Q: The target is the Fe/S biogenesis protein NfuA from Buchnera aphidicola subsp. Cinara cedri.

Target sequence: MIKISKKAKKYIIKLLSKQELGTNIRIFVDSPGTMYAECGMAYCDMNDIDKKNDHKFSFDFFDVYIHKLMLPFLKDSIIDLVKNDLGTKITLKAPYAKILNKSKNFSQLQNSIKNFLTTQINPKLLLHGGSVALYDITDSGVVFLKFSGGCNGCSMIDITLKKGIEKKLIKNFPEISSVEDVTHHISGKHSYY

Starting minibinder: GETVEFVNITRGFYRVLYRRDGREKEFIIIAPSEEFGKLSEKEQKEVIRRFLMRLLLERKSFQ

This is the structural model for those sequences.
């Protein structure tokens, strides 16, 4: 649930009145669920709306669009307006932006992926002295895998096998957007290019 | 390539012009955190670039 103060609503209506008809607001989170999370806002025209993945919140004279995977990080957010000697500023406070929320839906997905790796993938890897484990899955559907055993040095593991595993995961779990190997990663940093 | 230009319009508002391969798109990006105003200009530019990248990843309108 997103709350917008009366002052902020009036200001946003004024700003949007200067834009092309059908312009609304998008709210998003960069690096959600980390200590570095930052919330941002943007104008959102009709071409930028994804009816399948966006959640719409209506505020009388405009709408706010949020990607469904960002909703847990924006829960109980408050949009307000601050006026001082430096000028007028829209503010957003998002108490859950930096909190990793493992919902029941993600727990079920995580368990299903773990079971798939155990039953469908790892028996074949064991023939080569290796295994793979689910390291993490992001709210955007990026799956991180960690390989163990003799598989790390095999050229088949580095290219063909990883592509095959990715294809199988995406085929069986439509929530997955991509698969990354983090066997040699030390930190939780992720590339979003 | 890619180029990004941005101009602070008013406090917390940025007009961002993104260009790729001769095509361009304008974004109006808002940085609403109190902490943003305390960042250096270099740090503020980096935040706005990350916001742009998030918007591009979540949107296919520039395709």
């Amino acid at each position: 649930m997103i709350k917008i103060s009366k002052k902020a609503k009036k200001y946003i209506i004024k700003l949007l009145s200067k834009q092309e008809l059908g312009t609304n607001i998008r709210i998003f989170v960069d690096s959600p669920g980390t200590m570095y999370a930052e919330c941002g806002m943007a104008y959102c025209d009709m071409n930028d709306i994804d009816k399948k993945n966006d959640h719409k919140f209506s505020f009388d004279f405009f709408d706010v669009y949020i990607h469904k995977l960002m909703l847990p990080f924006l829960k109980d957010s408050i949009i307000d307006l601050v006026k001082n000697d430096l000028g007028t500023k829209i503010t957003l406070k998002a108490p859950y932006a930096k909190i990793l929320n493992k919902s029941k839906n993600f727990s079920q997905l995580q368990n299903s992926i773990k079971n798939f790796l155990t039953t469908q993938i790892n028996p074949k890897l064991l023939l080569h002295g290796g295994s793979v484990a689910l390291y993490d899955i992001t709210d955007s559907g990026v799956v991180f895998l960690k390989f163990s055993g003799g598989c790390n040095g095999c050229s088949m593991i580095d290219i063909t096998l990883k592509k095959g595993i990715e294809k199988k995961l995406i085929k069986n779990f439509p929530e997955i957007s991509s698969v990354e190997d983090v066997t040699h990663h030390i930190s939780g940093k992720h590339s979003y290019y | 390539g890619e180029t990004v230009e941005f101009v602070n319009i008013t406090r917390g508002f940025y007009r961002v012009l993104y260009r790729r391969d001769g095509r361009e798109k304008e974004f109006i990006i808002i940085a609403p955190s109190e902490e943003f105003g305390k960042l250096s200009e270099k740090e503020q530019k980096e935040v706005i670039r990350r916001f742009l990248m998030r918007l591009l990843l979540e949107r296919k309108s520039f395709q």

A: All structures and outcomes here are computed predictions, not laboratory measurements.

Q: What does R11S/K25L/I28F do to the binder?

A: Loop Arg11 hydrogen-bonds to target Asn84, strand Lys25 forms a salt bridge with target Asp48, and Ile28 pairs its backbone with target Tyr43. The mutant is predicted to diminish binding greatly, so the start remains the reference. No reliable pose emerges; lost polar contacts may contribute.

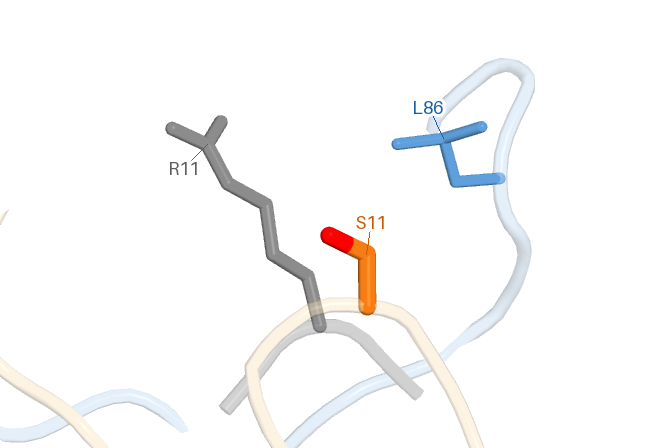
R11S near target Leu86, with the old side chain gray, the new orange and the target blue. The close-ups each come from a single predicted structure, whose polar contacts are dashed; some don't hold up in repeat predictions, and the text doesn't count them.

Q: What about I30V/R50Y?

A: Strand Ile30 pairs with target Met41, and Arg50, in helix 2, salt-bridges target Asp30. Predicted binding diminishes sharply, leaving the placement uncertain. Tyrosine cannot supply arginine's positive charge, a plausible cost.

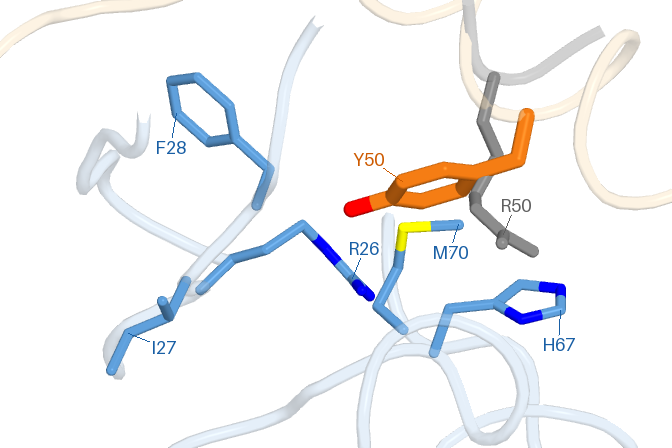
R50Y near target Arg26, Phe28 and His67.

Q: And I30V/L57I?

A: Ile30 lies against target Met41, while helical Leu57 has no steady partner. Predicted binding is essentially unchanged, and the reference stays. In a shifted pose, Val30 keeps the backbone pairing and Ile57 meets target Thr138. Valine seems tolerated, which implicates R50Y in the previous loss.

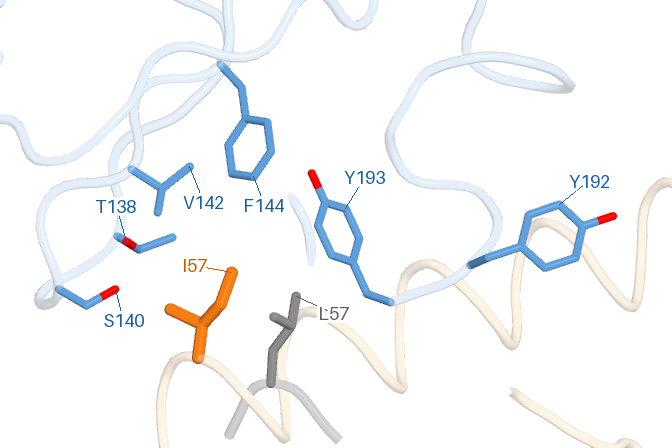
L57I near target Thr138, Val142 and Phe144.

Q: How does T10E/R49Y fare?

A: Neither strand Thr10 nor helical Arg49 consistently touches the target. The pair is predicted to boost binding slightly and becomes the reference. The binder shifts, Glu10 grazes target Tyr11 and Leu15, and Tyr49 rests against target His185 and Ile186, hydrogen-bonding to the former's backbone. Either substitution could be responsible.

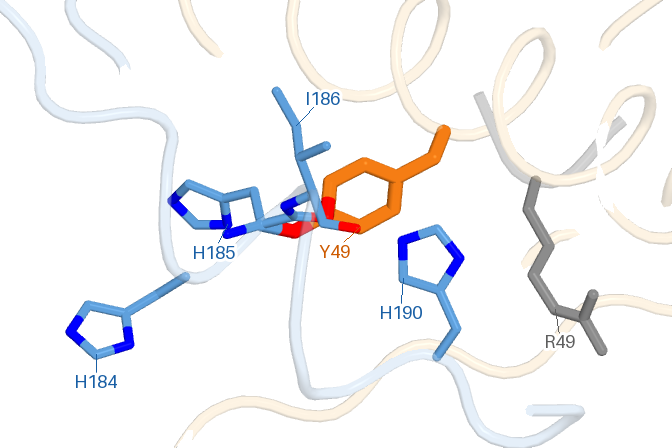
R49Y near target His185 and Ile186.

Q: What follows from E2T/P32L/Y49F?

A: Strand Glu2 has no steady partner, loop Pro32 nestles against target Cys39, Gly40, Met41, Thr91 and Leu92, and Tyr49 bonds to target His185. This mutant is predicted to diminish binding greatly. Leu32 keeps those neighbours, and Thr2 and Phe49 reach target Leu127, but the pose moves and binder Arg11 loses its hydrogen bonds. Proline's rigidity may help position the binder, though its effect is not isolated.

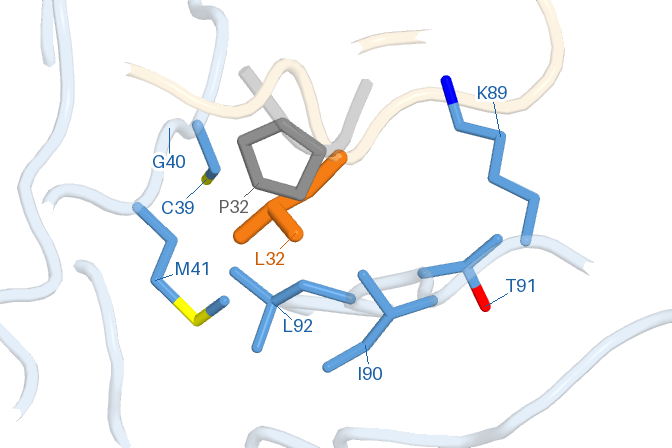
P32L near target Cys39, Met41 and Leu92.

Q: What about I30W/K42M/F51L?

A: Ile30 pairs with target Met41. In helix 2, Lys42 lacks a steady contact, while Phe51 covers target Phe28, Asp30 and Glu38 through Gly40. The combination is predicted to diminish binding. Trp30 retains the pairing and touches more residues, but Leu51 loses target Asp30 and binder Arg11 again loses its hydrogen bonds. Tryptophan's bulk may displace the binder, or leucine may fill the aromatic site poorly.

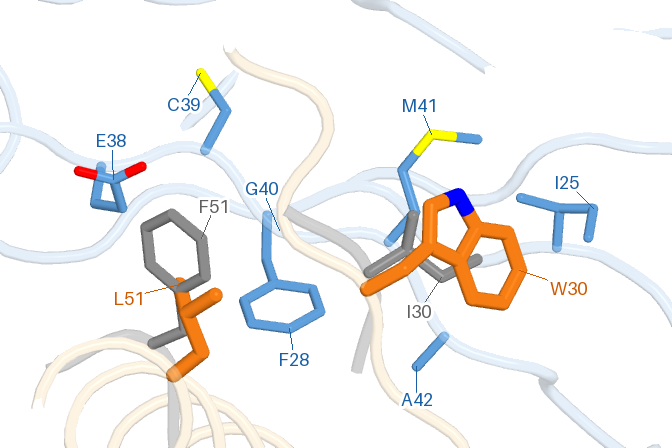
F51L and I30W near target Ile25, Phe28 and Met41.

Q: And V4D/I30R/E43F?

A: Strand Val4 and helical Glu43 only brush the target's C-terminal end, whereas Ile30 sits on target Met41. Modelled binding diminishes steeply, with no dependable pose. Placing a charge against that nonpolar methionine is one likely cause.

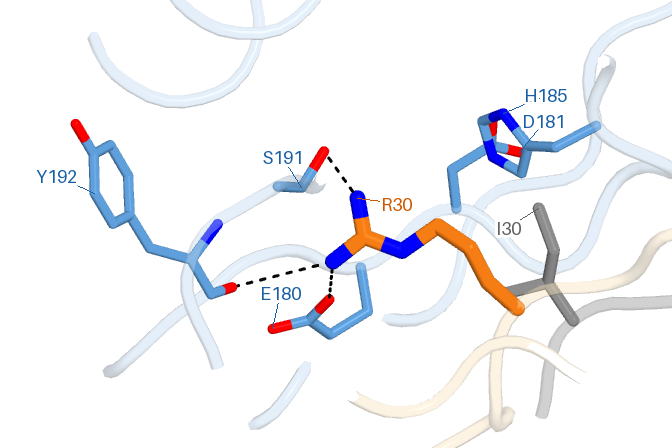
I30R with target Glu180, Asp181 and His185.

Q: What does E5L/K60Y do?

A: Strand Glu5 grazes target Ser191, and loop Lys60 has no lasting partner. The pair is predicted to diminish binding greatly. The binder cannot be placed reliably, and those sparse contacts do not explain why.

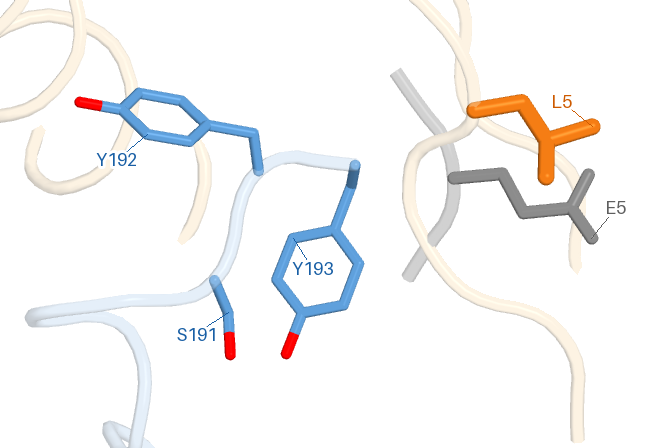
E5L near target Ser191, Tyr192 and Tyr193.

Q: How about P32Y/F51K?

A: Pro32 and Phe51 both press against target Cys39 and Gly40. Predicted binding is greatly diminished, and no clear pose results. Tyrosine may crowd proline's site, while lysine trades a broad nonpolar face for a charge.

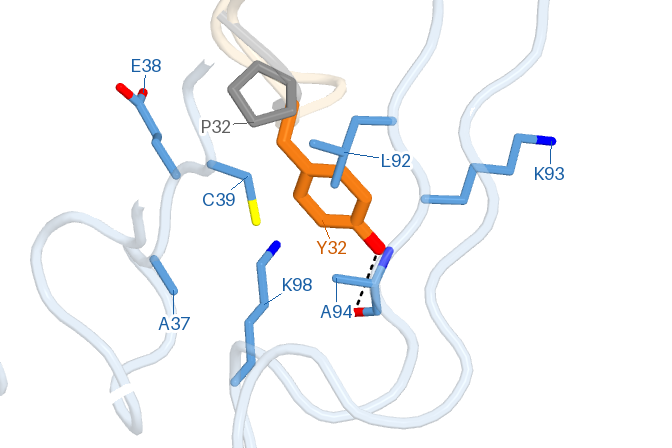
P32Y near target Glu38, Cys39 and Leu92.

Q: And E2R/R50M/F51R?

A: Glu2 lacks a steady partner, Arg50 pairs with target Asp30, and Phe51 lies on target Phe28. These substitutions are predicted to diminish binding severely. The pose is uncertain, but removing a salt bridge and aromatic packing together could explain it.

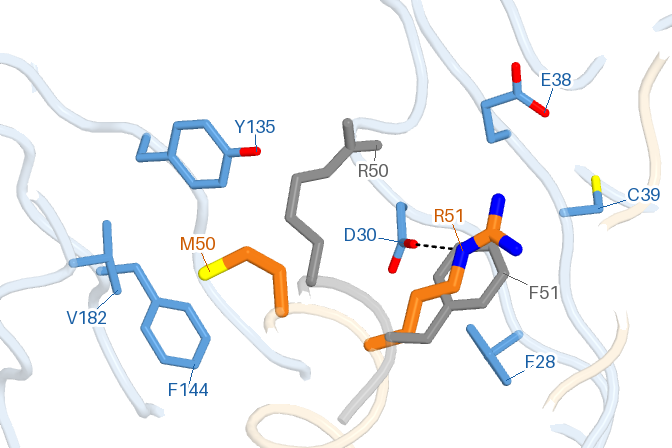
F51R and R50M near target Phe28, Asp30 and Glu38.

Q: What happens with E34D/Y49T/F51R?

A: Glu34, in helix 1, skims target Lys89 and Thr91, Tyr49 contacts target His185, and Phe51 covers target Phe28. Computed binding diminishes sharply, without a trustworthy pose. Every mutant replacing Phe51 fares worse, suggesting its ring matters, although each also changes other positions.

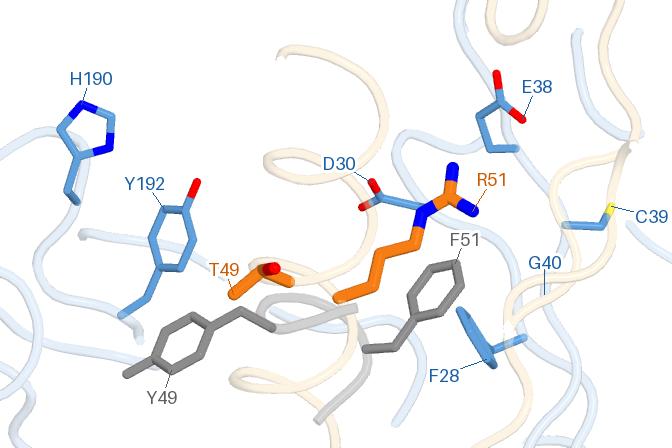
F51R and Y49T near target Phe28, Glu38 and Tyr192.

Q: What about V4N/K45F/Y49W?

A: Val4 brushes target Lys189 and Ser191, helical Lys45 leans on target Tyr192, and Tyr49 on target His185 and Ile186. Predicted binding holds about level, so the reference stays. After a shift, Asn4 pairs its backbone with target Ser187, and both new aromatic side chains meet target Ile186. These contacts seem merely to replace comparable ones.

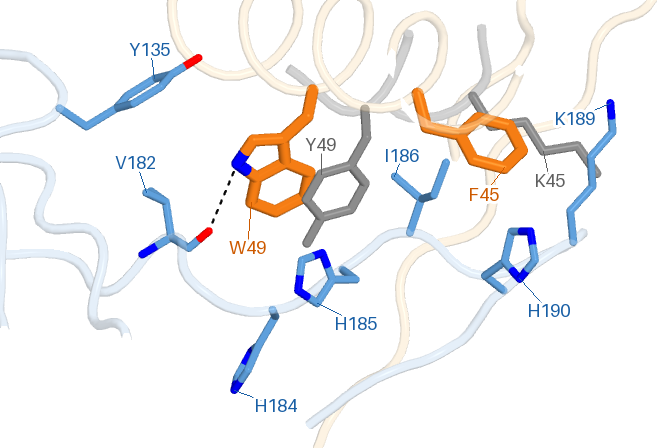
Y49W and K45F near target Val182, His184 and Ile186.

Q: How does K42E/Y49R/K60P fare?

A: Lys42 and Lys60 have no steady partners, while Tyr49 bonds to target His185. The mutant is predicted to boost binding slightly and becomes the reference. The pose shifts, Glu42 and the restored Arg49 make no lasting contacts, and Pro60 just reaches target Asp50. Contacts leave the gain unexplained, but Tyr49 appears dispensable.

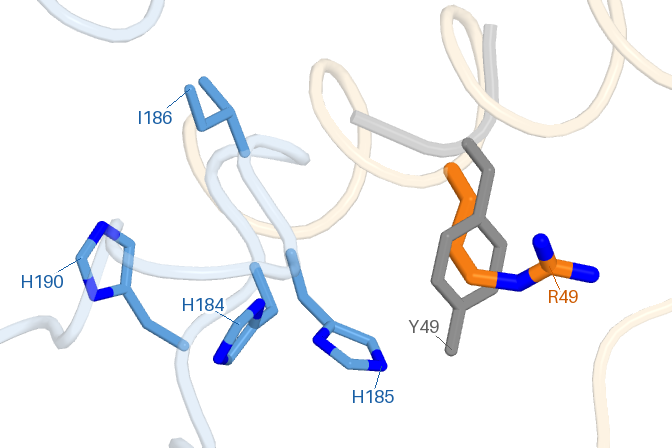
Y49R near target His185 and Ile186.

Q: And G37D/R54V/P60K?

A: Gly37, in helix 1, has no steady partner. Arg54, in helix 2, lies on target Phe28 and bonds to the backbone of target Val29, while Pro60 grazes target Asp50. This set is predicted to boost binding and becomes the reference. Asp37 salt-bridges target Lys89, Val54 contacts target Phe28 and Asp30, and a shift brings binder Arg50 and Met53 against target Thr119. The new charge pair and compact packing may both help.

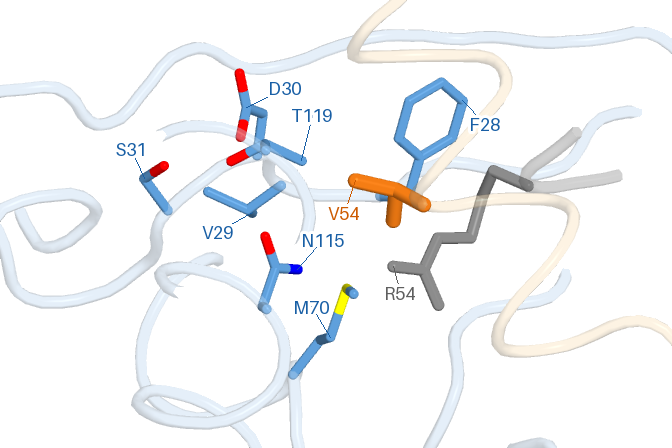
R54V near target Phe28, Val29 and Asp30.

Q: Which design ranks highest overall?

A: That reference, which carries T10E/G37D/K42E/R54V and is predicted to bind far better than the start: GETVEFVNIERGFYRVLYRRDGREKEFIIIAPSEEFDKLSEEEQKEVIRRFLMVLLLERKSFQ

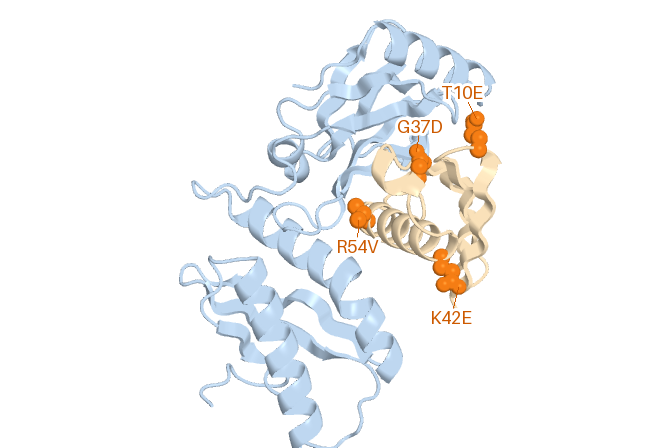
The final complex, with the target pale blue, the binder pale orange and side chains differing from the start as orange spheres.

Q: What does this target want from a binder?

A: The predictions favor a strand whose aliphatic residues 28 and 30 pair with target Tyr43 and Met41, followed by proline at 32. Around target Phe28, they favor an aromatic ring at binder position 51 and nonpolar side chains at 54 and 55. Complementary charges surround this core: binder Lys25, Asp37, Arg50 and Glu58 meet target Asp48, Lys89, Asp30 and Arg26, respectively, while binder Arg11 adds hydrogen bonds.

With the caution that substitutions come in combinations, the predictions disfavor bulk or charge at 30, larger residues at 32, and losing Arg50 or Phe51. Extra contacts with the target's C-terminal end bring no consistent predicted benefit.